Designing a nanobody against a MoaD/ThiS family protein

The target is a MoaD/ThiS family protein from Ilumatobacteraceae.

Target sequence: MAQVTFAKALQRHVDCPPATIEADTLRGVFDGYFAQFPAARTYVLDEHGAVRRHIAVFVAGELIADRGGLADGVDADDDVHVFQALSGGAT

Starting nanobody, numbered sequentially along its chain: QVQLQESGGGLVQAGGSLRLSCAASGRTSSINSMGWFRQAPGKEREFVATIDLSDGNTYYTDSVKGRFTISRDNAKNTVYLQMNSLKPDDTAVYYCAATLDDDDVVYSADNTDYWGQGTQVTVSS

Folding the sequences together gives this model.
């Protein structure tokens, strides 16, 4: 089961506590997570289901490659970390 | 209140290795995380690696996976970037970065409180 953790700053403003989710892909992890904590979805995903440009998602400490399809593989006991920050040059 | 000094940059052949060091001084007990960014000519400064000093967790950009390792010394005043299997695309000025008293790690230039002066890494083919 993957562990999902949001940056602590986000946890103060939206209901996004740490949780464990059973899934094999990042898409499955987010589907399971947002079923339990739906308020967090719009902070992470846009209207098309893609990760917003100002969100960094790490799987097992590595930045994801597929922001739109969320097809990145997730193994048992992987950590999924979600940070909200502006990158250099982004709005 | 915090000063960051990088060292270890230089010229190296492709496939080679370098180890960067960043020494923090001043009020270092307030540092929440330290990390590395890099800037190639004509490009924006980009995230490379960061370490959360509270729990030791590490985070890397995808292009350095399996080649770079961020670590810290026992006093947590110095972080290192071990760079192996270097490629010409790794050529850049590497900057040490630190974030104070925050729940977040260093992963964005916008939330970085202190920068080092930078150290040049040049990888020749």
């Amino acid at each position: 089961m993957a562990q999902v953790t949001f940056a602590k700053a986000l946890q103060r403003h939206v209901d996004c506590p740490p949780a464990t989710i059973e899934a094999d892909t990042l898409r499955g992890v987010f589907d399971g997570y947002f079923a339990q904590f739906p308020a967090a979805r719009t902070y992470v995903l846009d209207e098309h289901g893609a990760v917003r440009r100002h969100i960094a998602v790490f799987v097992a400490g590595e930045l994801i490659a597929d922001r739109g399809g969320l097809a990145d593989g997730v193994d048992a006991d992987d950590d999924v970390h979600v940070f909200q920050a502006l990158s250099g040059g982004a709005t | 209140q915090v000063q960051l000094q990088e060292s270890g940059g230089g010229l190296v052949q492709a496939g080679g290795s370098l180890r960067l060091s960043c020494a923090a001084s001043g009020r270092t007990s307030s540092i929440n995380s330290m990390g590395w960014f890099r800037q190639a000519p004509g490009k924006e400064r980009e995230f490379v690696a960061t370490i959360d000093l509270s729990d030791g967790n590490t985070y890397y950009t995808d292009s350095v996976k399996g080649r770079f390792t961020i670590s810290r010394d026992n006093a947590k005043n110095t972080v290192y970037l071990q760079m192996n299997s270097l490629k010409p695309d790794d050529t850049a000025v590497y900057y040490c970065a630190a974030t104070l008293d925050d729940d977040d790690v260093v992963y964005s230039a916008d939330n970085t409180d202190y920068w080092g002066q930078g150290t040049q890494v040049t990888v020749s083919s």

All structures and binding outcomes here are computed predictions, and none comes from a laboratory measurement.

1. Problem: Are D103Y and S108M, in the binder's CDR3 loop, predicted to undermine the starting design? Solution: Yes, they undermine it. D103 packs against target K8 and forms a salt bridge with R12, while S108 only grazes target A85, L86 and S87. Tyrosine gives up the charge pairing, which may matter, but the variant has no reliable pose and neither change is tested alone.

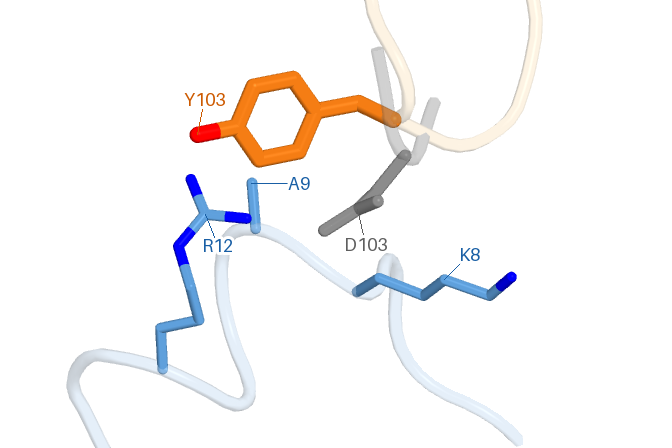
D103Y, overlaid on the earlier pose near target K8, A9 and R12, with the old side chain gray, the new one orange and target residues blue. Only one of the repeated predictions is pictured each time, with dashes for its possible hydrogen bonds; the text follows the consensus of the predictions, so the two can differ.

2. Problem: State whether N111L, in CDR3, is predicted to be favourable or unfavourable for binding. Solution: Neither; it looks neutral. Asparagine has no consistent target contact, whereas leucine rests against target L86, and binder Y107 gains packing on target Q84. These additions bring no clear benefit, so the starting design remains the working design.

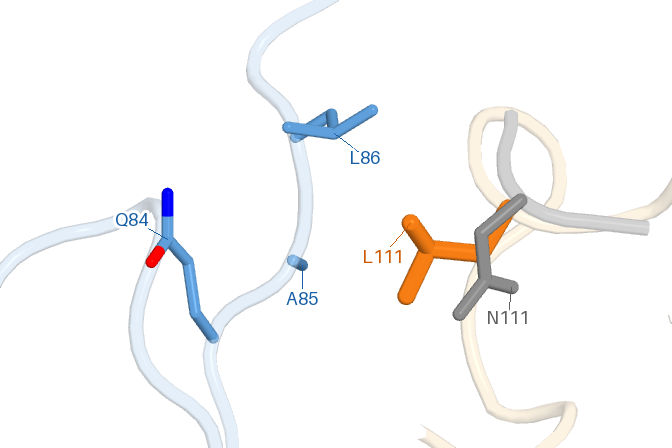
N111L beside target Q84, A85 and L86.

3. Problem: Should the Y59G variant, changed in CDR2, be expected to bind worse than the working design? Solution: Yes, worse. Binder Y59 lies against F58, H81 and F83, an aromatic patch on the target's strands. Glycine leaves no side chain to cover it, which probably explains why the variant cannot be placed with confidence.

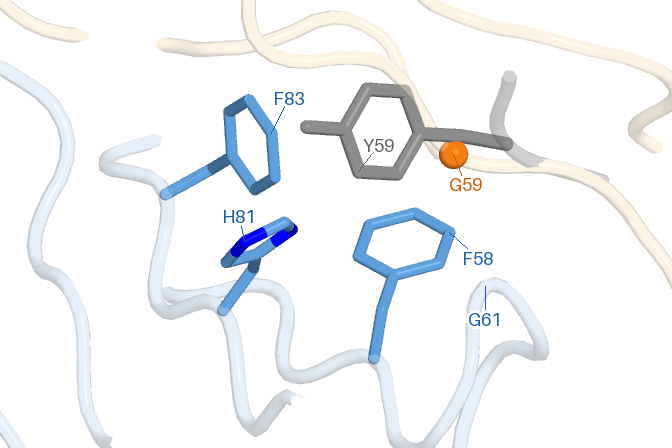
Y59G beside target F58, G61, H81 and F83.

4. Problem: Do Y59L in CDR2 and Y107N in CDR3 weaken the working design's predicted binding? Solution: Yes, they weaken it. One ring is removed from the target's aromatic patch and another from target A85, and no dependable pose remains. Leucine lacks a flat face and asparagine is small and polar, so either could be responsible.

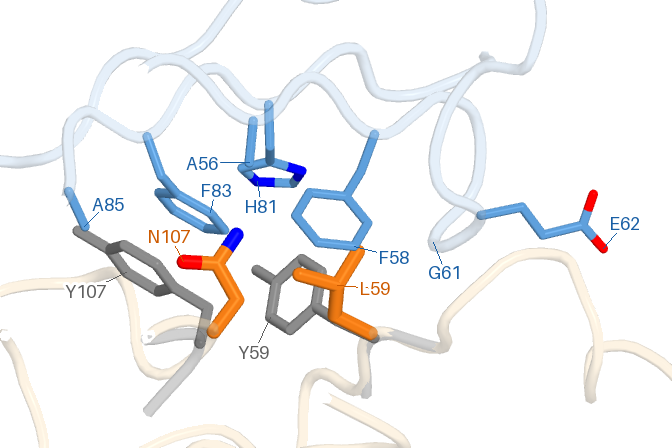
Y59L and Y107N, overlaid on the earlier pose near target A56, F58, H81, F83 and A85.

5. Problem: Is the CDR3 pair D103T and D104Y favourable or unfavourable for predicted binding? Solution: Unfavourable. Threonine cannot replace the salt bridge from D103 to target R12, and tyrosine adds bulk where D104 only brushes target A7 and A9. Either might hurt, but the pose is too uncertain to tell.

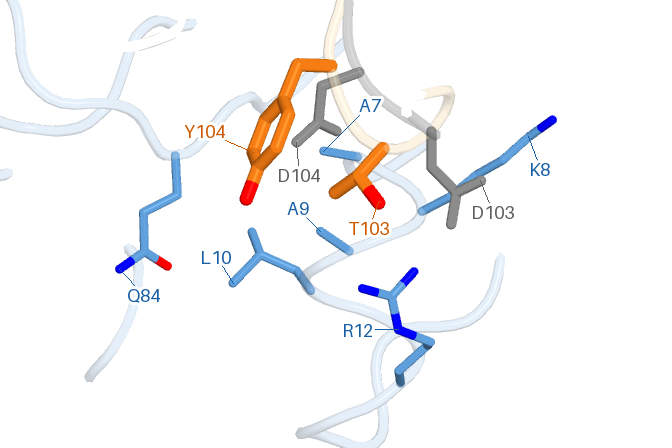
D103T and D104Y, overlaid on the earlier pose near target A7, K8, A9, R12 and Q84.

6. Problem: Is a variant with N57R in CDR2 and D104N in CDR3 expected to bind worse than the working design? Solution: No, it should bind better. N57 has no lasting contact, but the longer, positive arginine forms a salt bridge with target D79 and packs on H81. N104, whose amide can donate hydrogen bonds, goes from the aspartate's glancing contact to a bond with the target's Q84 backbone. Binder Y107 also gains packing on Q84 and a hydrogen bond to the A85 backbone. The credit cannot be divided, and both changes enter the working design.

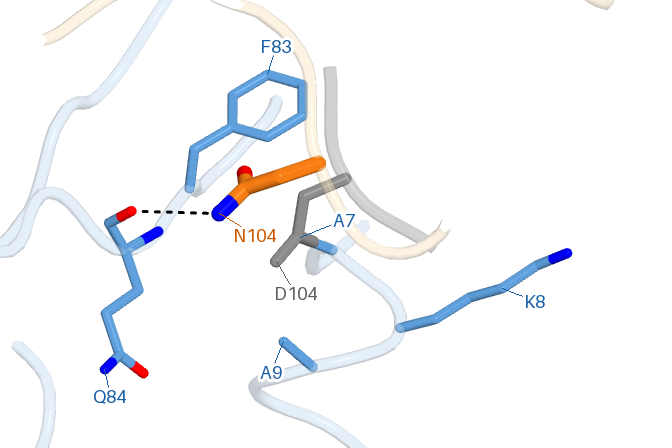
D104N beside target A7, K8, A9, F83 and Q84.

7. Problem: Do V105I and D110S, in CDR3, undercut the working design in the prediction? Solution: No, they build on it, and both are kept. Isoleucine packs on target F83 as valine does, perhaps more fully with its extra carbon. D110 packs on target S87 and hydrogen-bonds to its backbone, whereas serine only skims A85 through G88. The contacts alone do not explain the gain.

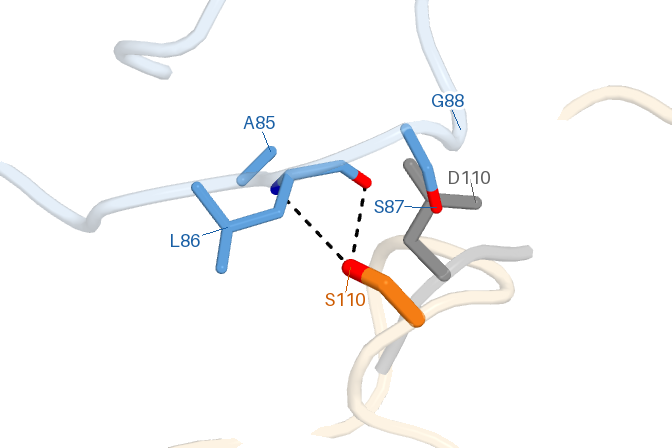
D110S beside target A85, L86, S87 and G88.

8. Problem: State whether Y107W, in CDR3, is predicted to help or harm binding. Solution: It helps, and is carried forward. Tyrosine packs on target A56, F83, Q84 and A85 and hydrogen-bonds to the backbone of Q84 and A85. Tryptophan loses the A85 bond but keeps the rest and extends to target H54 and I55. Its broader ring system probably covers this surface better.

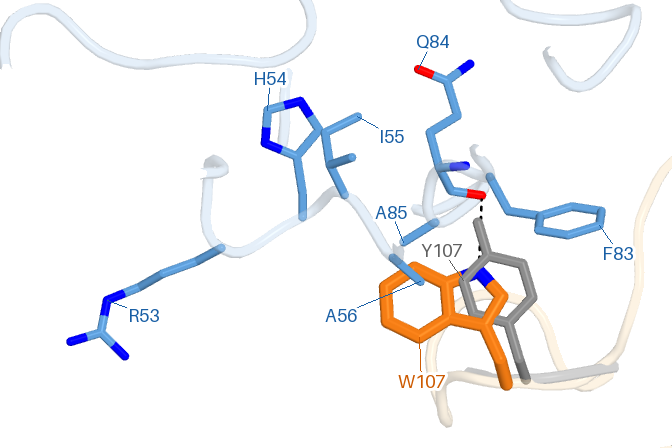
Y107W beside target H54, I55, A56, F83, Q84 and A85.

9. Problem: Should Y59W in CDR2 with D101L in CDR3 give poorer predicted binding than the working design? Solution: Yes, poorer. W59 keeps the target's aromatic patch and adds G61, and L101 packs on target S87, where aspartate has no stable contact. However, binder R57 loses its packing on target H81. The larger ring may disturb its neighbour, though D101L could also be the cause.

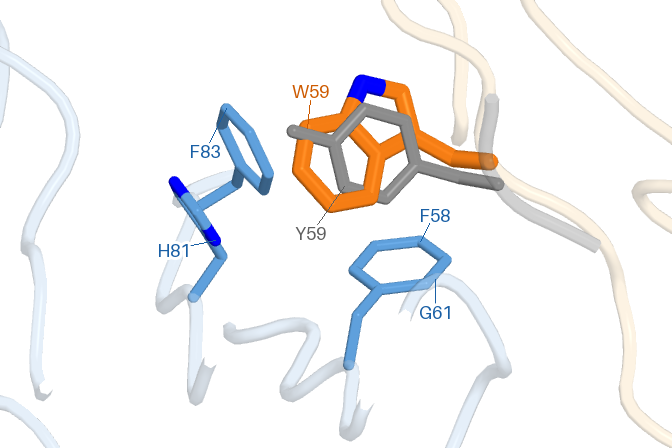
Y59W beside target F58, G61, H81 and F83.

10. Problem: Are Y59L in CDR2 and D103E in CDR3 predicted to set the working design back? Solution: Yes, severely. Leucine removes the ring that meets target F58, H81 and F83, while glutamate keeps the charge but lengthens the side chain beside target K8. No trustworthy pose emerges. The result of Y59G makes the lost ring a plausible cause, without clearing D103E.

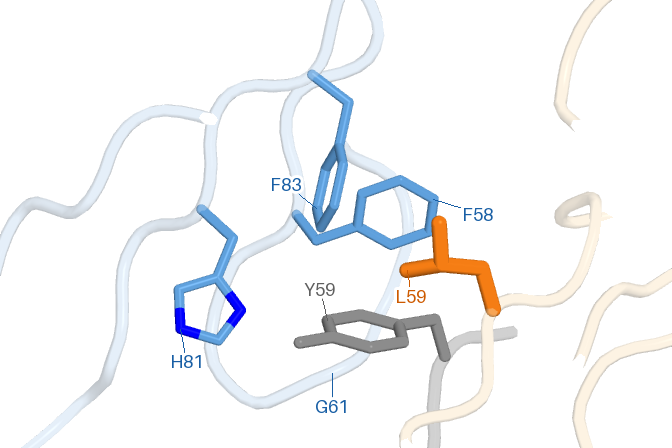
Y59L beside target F58, G61, H81 and F83.

11. Problem: Is S108I, in CDR3, expected to be favourable or unfavourable for binding? Solution: Unfavourable. Serine hardly meets target A85, and isoleucine packs against it, so the contacts do not account for the loss. A bulky, branched side chain may suit the loop's shape less well than a small polar one.

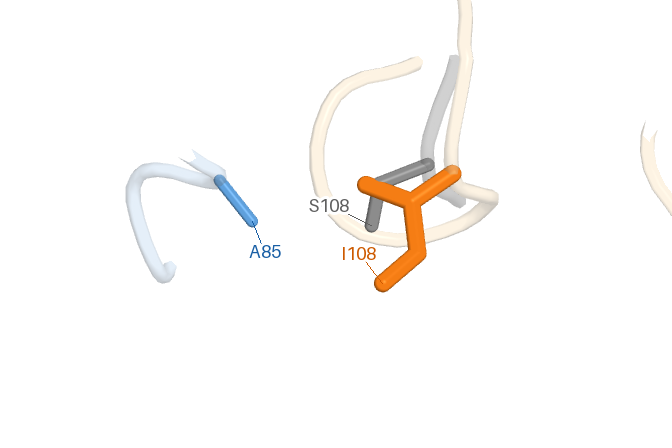
S108I beside target A85.

12. Problem: Should N111L, made in the present CDR3, be expected to bind worse than the working design? Solution: No, it should bind better, and it is kept. N111 now packs on target L86, and leucine instead packs on A85, a suitable nonpolar partner. The same change is neutral in variant 2, so its value appears to depend on the changes adopted since.

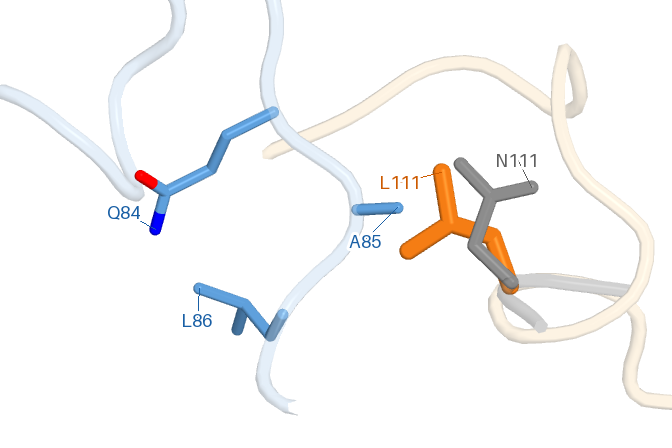
N111L beside target Q84, A85 and L86.

13. Problem: Do I105Y and W107Y, in CDR3, erode the working design's predicted binding? Solution: Yes, by a wide margin. I105 and W107 both pack on target F83, and the variant has no credible pose. Returning to Y107 undoes an earlier gain, but that residue does support a pose in earlier designs, so crowding by Y105 may contribute.

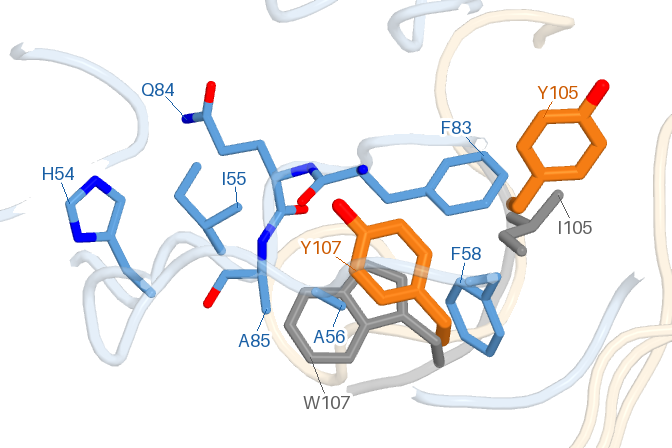
W107Y and I105Y beside target H54, I55, A56, F58, F83, Q84 and A85.

14. Problem: State whether T58S in CDR2 with S108T in CDR3 is favourable or unfavourable in the prediction. Solution: Unfavourable. Before and after, binder position 58 only grazes target G61, and position 108 only grazes target A85. The contacts offer no explanation, although threonine is branched like the isoleucine in variant 11.

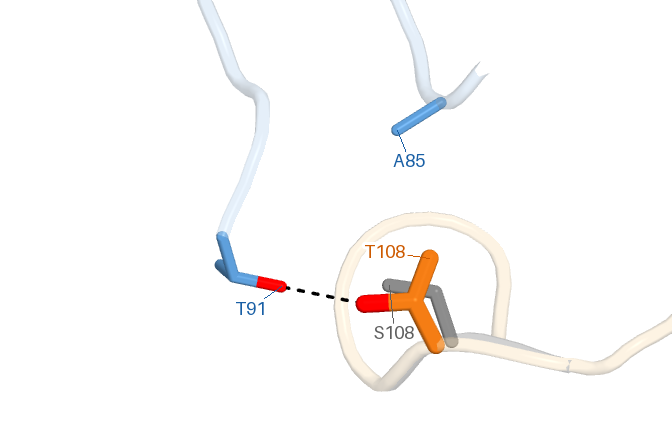
S108T beside target A85 and T91.

15. Problem: Is the A109V variant, changed in CDR3, predicted to bind worse than the working design? Solution: No, about the same. Neither alanine nor valine keeps a contact with the target, so the added nonpolar bulk has no evident partner there. The change is not adopted here.

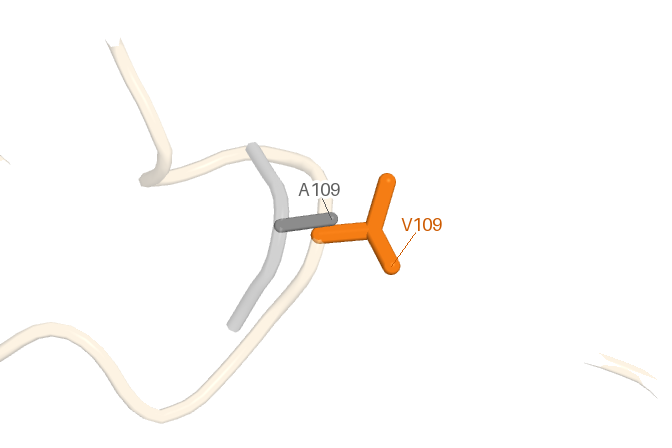
A109V, with no target residue close enough to draw.

16. Problem: Are D103I and W107I, in CDR3, expected to undermine the working design? Solution: Yes, greatly. I103 still packs on target K8 and A9 but cannot form the salt bridge with R12. I107 keeps target F83 and A85 and picks up F58, but loses H54, I55, A56 and Q84. The lost charge and the reduced coverage may both contribute.

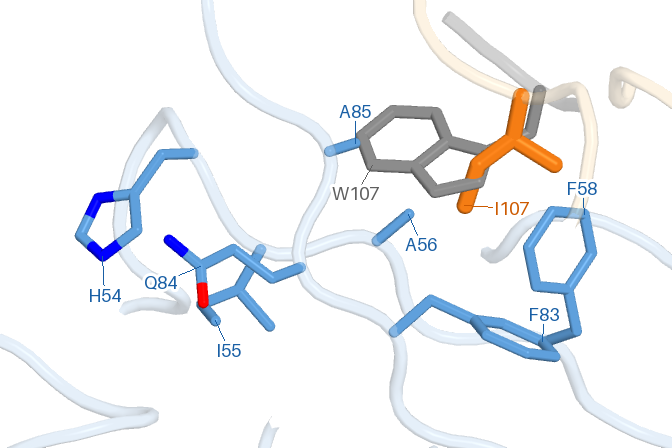
W107I beside target H54, I55, A56, F58, F83, Q84 and A85.

17. Problem: Is A109V with T112V, both in CDR3, favourable or unfavourable for predicted binding? Solution: Favourable, and both join the working design. Neither position holds a target contact before or after. Since A109V alone looks neutral, the gain seems to need T112V, by itself or in combination. Replacing a hydroxyl with a methyl group might steady the loop, but the contacts do not show this.

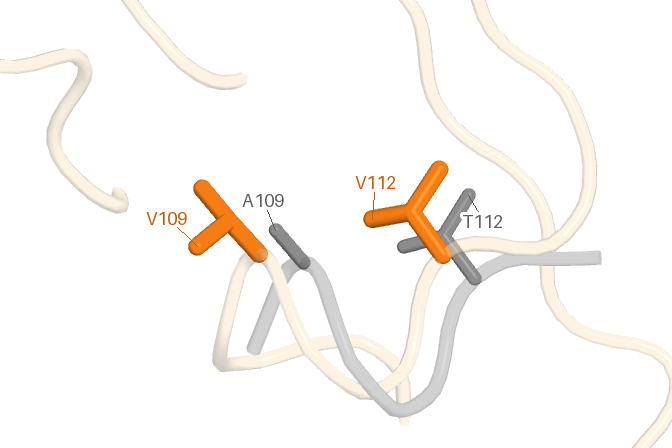
A109V and T112V, with no target residue close enough to draw.

18. Problem: Should W107S with S110L, in CDR3, be predicted to bind worse than the working design? Solution: Yes, far worse. Tryptophan's broad packing shrinks to serine's faint contact with target A56, F58 and Q84. L110 goes beyond the light touch of S110, packing on target L86 and making a backbone hydrogen bond to S87. Binder D103 gains backbone bonds with target K8 and A9, and N104 packs on target F83. These gains apparently cannot replace the large ring, though S110L is not tested alone.

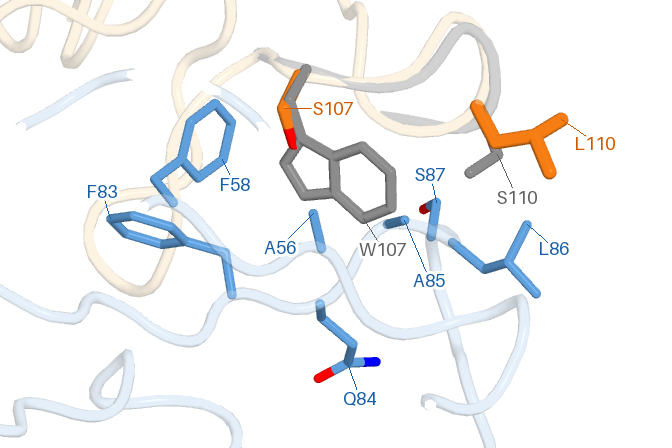
W107S and S110L beside target A56, F58, F83, Q84, A85, L86 and S87.

19. Problem: Do Y59V in CDR2 and S108L in CDR3 compromise the working design's predicted binding? Solution: Yes, heavily. Valine takes the ring away from target F58, H81 and F83, and leucine enlarges a residue that only brushes target A85. The pose becomes unreliable. Both positions have been sensitive before, so neither change can be singled out.

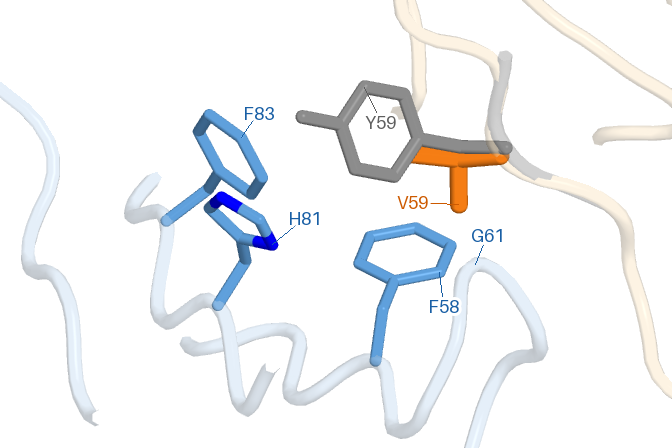
Y59V, overlaid on the earlier pose near target F58, G61, H81 and F83.

The best design overall is variant 17, carrying N57R, D104N, V105I, Y107W, A109V, D110S, N111L and T112V. It is predicted to bind far better than the start, with a confidently modelled interface.

Final sequence: QVQLQESGGGLVQAGGSLRLSCAASGRTSSINSMGWFRQAPGKEREFVATIDLSDGRTYYTDSVKGRFTISRDNAKNTVYLQMNSLKPDDTAVYYCAATLDDDNIVWSVSLVDYWGQGTQVTVSS

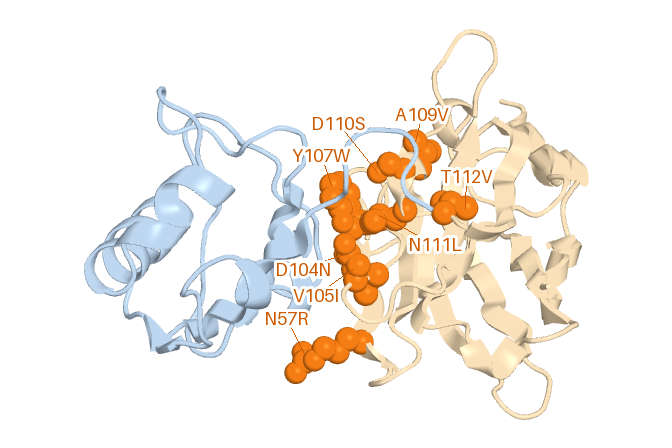
The final complex, with the target pale blue, the binder pale orange and the side chains that differ from the start as orange spheres.

Against this target, the predictions favour broad aromatic coverage of the strands. Binder Y59 covers target F58, H81 and F83, and W107 spans target H54 to A56 and F83 to A85. Medium-sized nonpolar residues complete the surface, with I105 on target F83 and L111 on A85. The favoured polar partners are a positive R57 for target D79, a negative D103 for target R12, and the N104 amide for the target's Q84 backbone. The unchanged framework also takes part: F47 packs on target F58, Y60 makes backbone hydrogen bonds with target G61 and L63, and K65 pairs with target E62.

The predictions disfavour replacing Y59, shrinking W107 and enlarging S108. Every variant that replaces D103 also fares worse, although much of the evidence at these positions comes from paired changes. Extra contacts alone do not ensure better predicted binding, and a change that looks neutral in one design may help in another.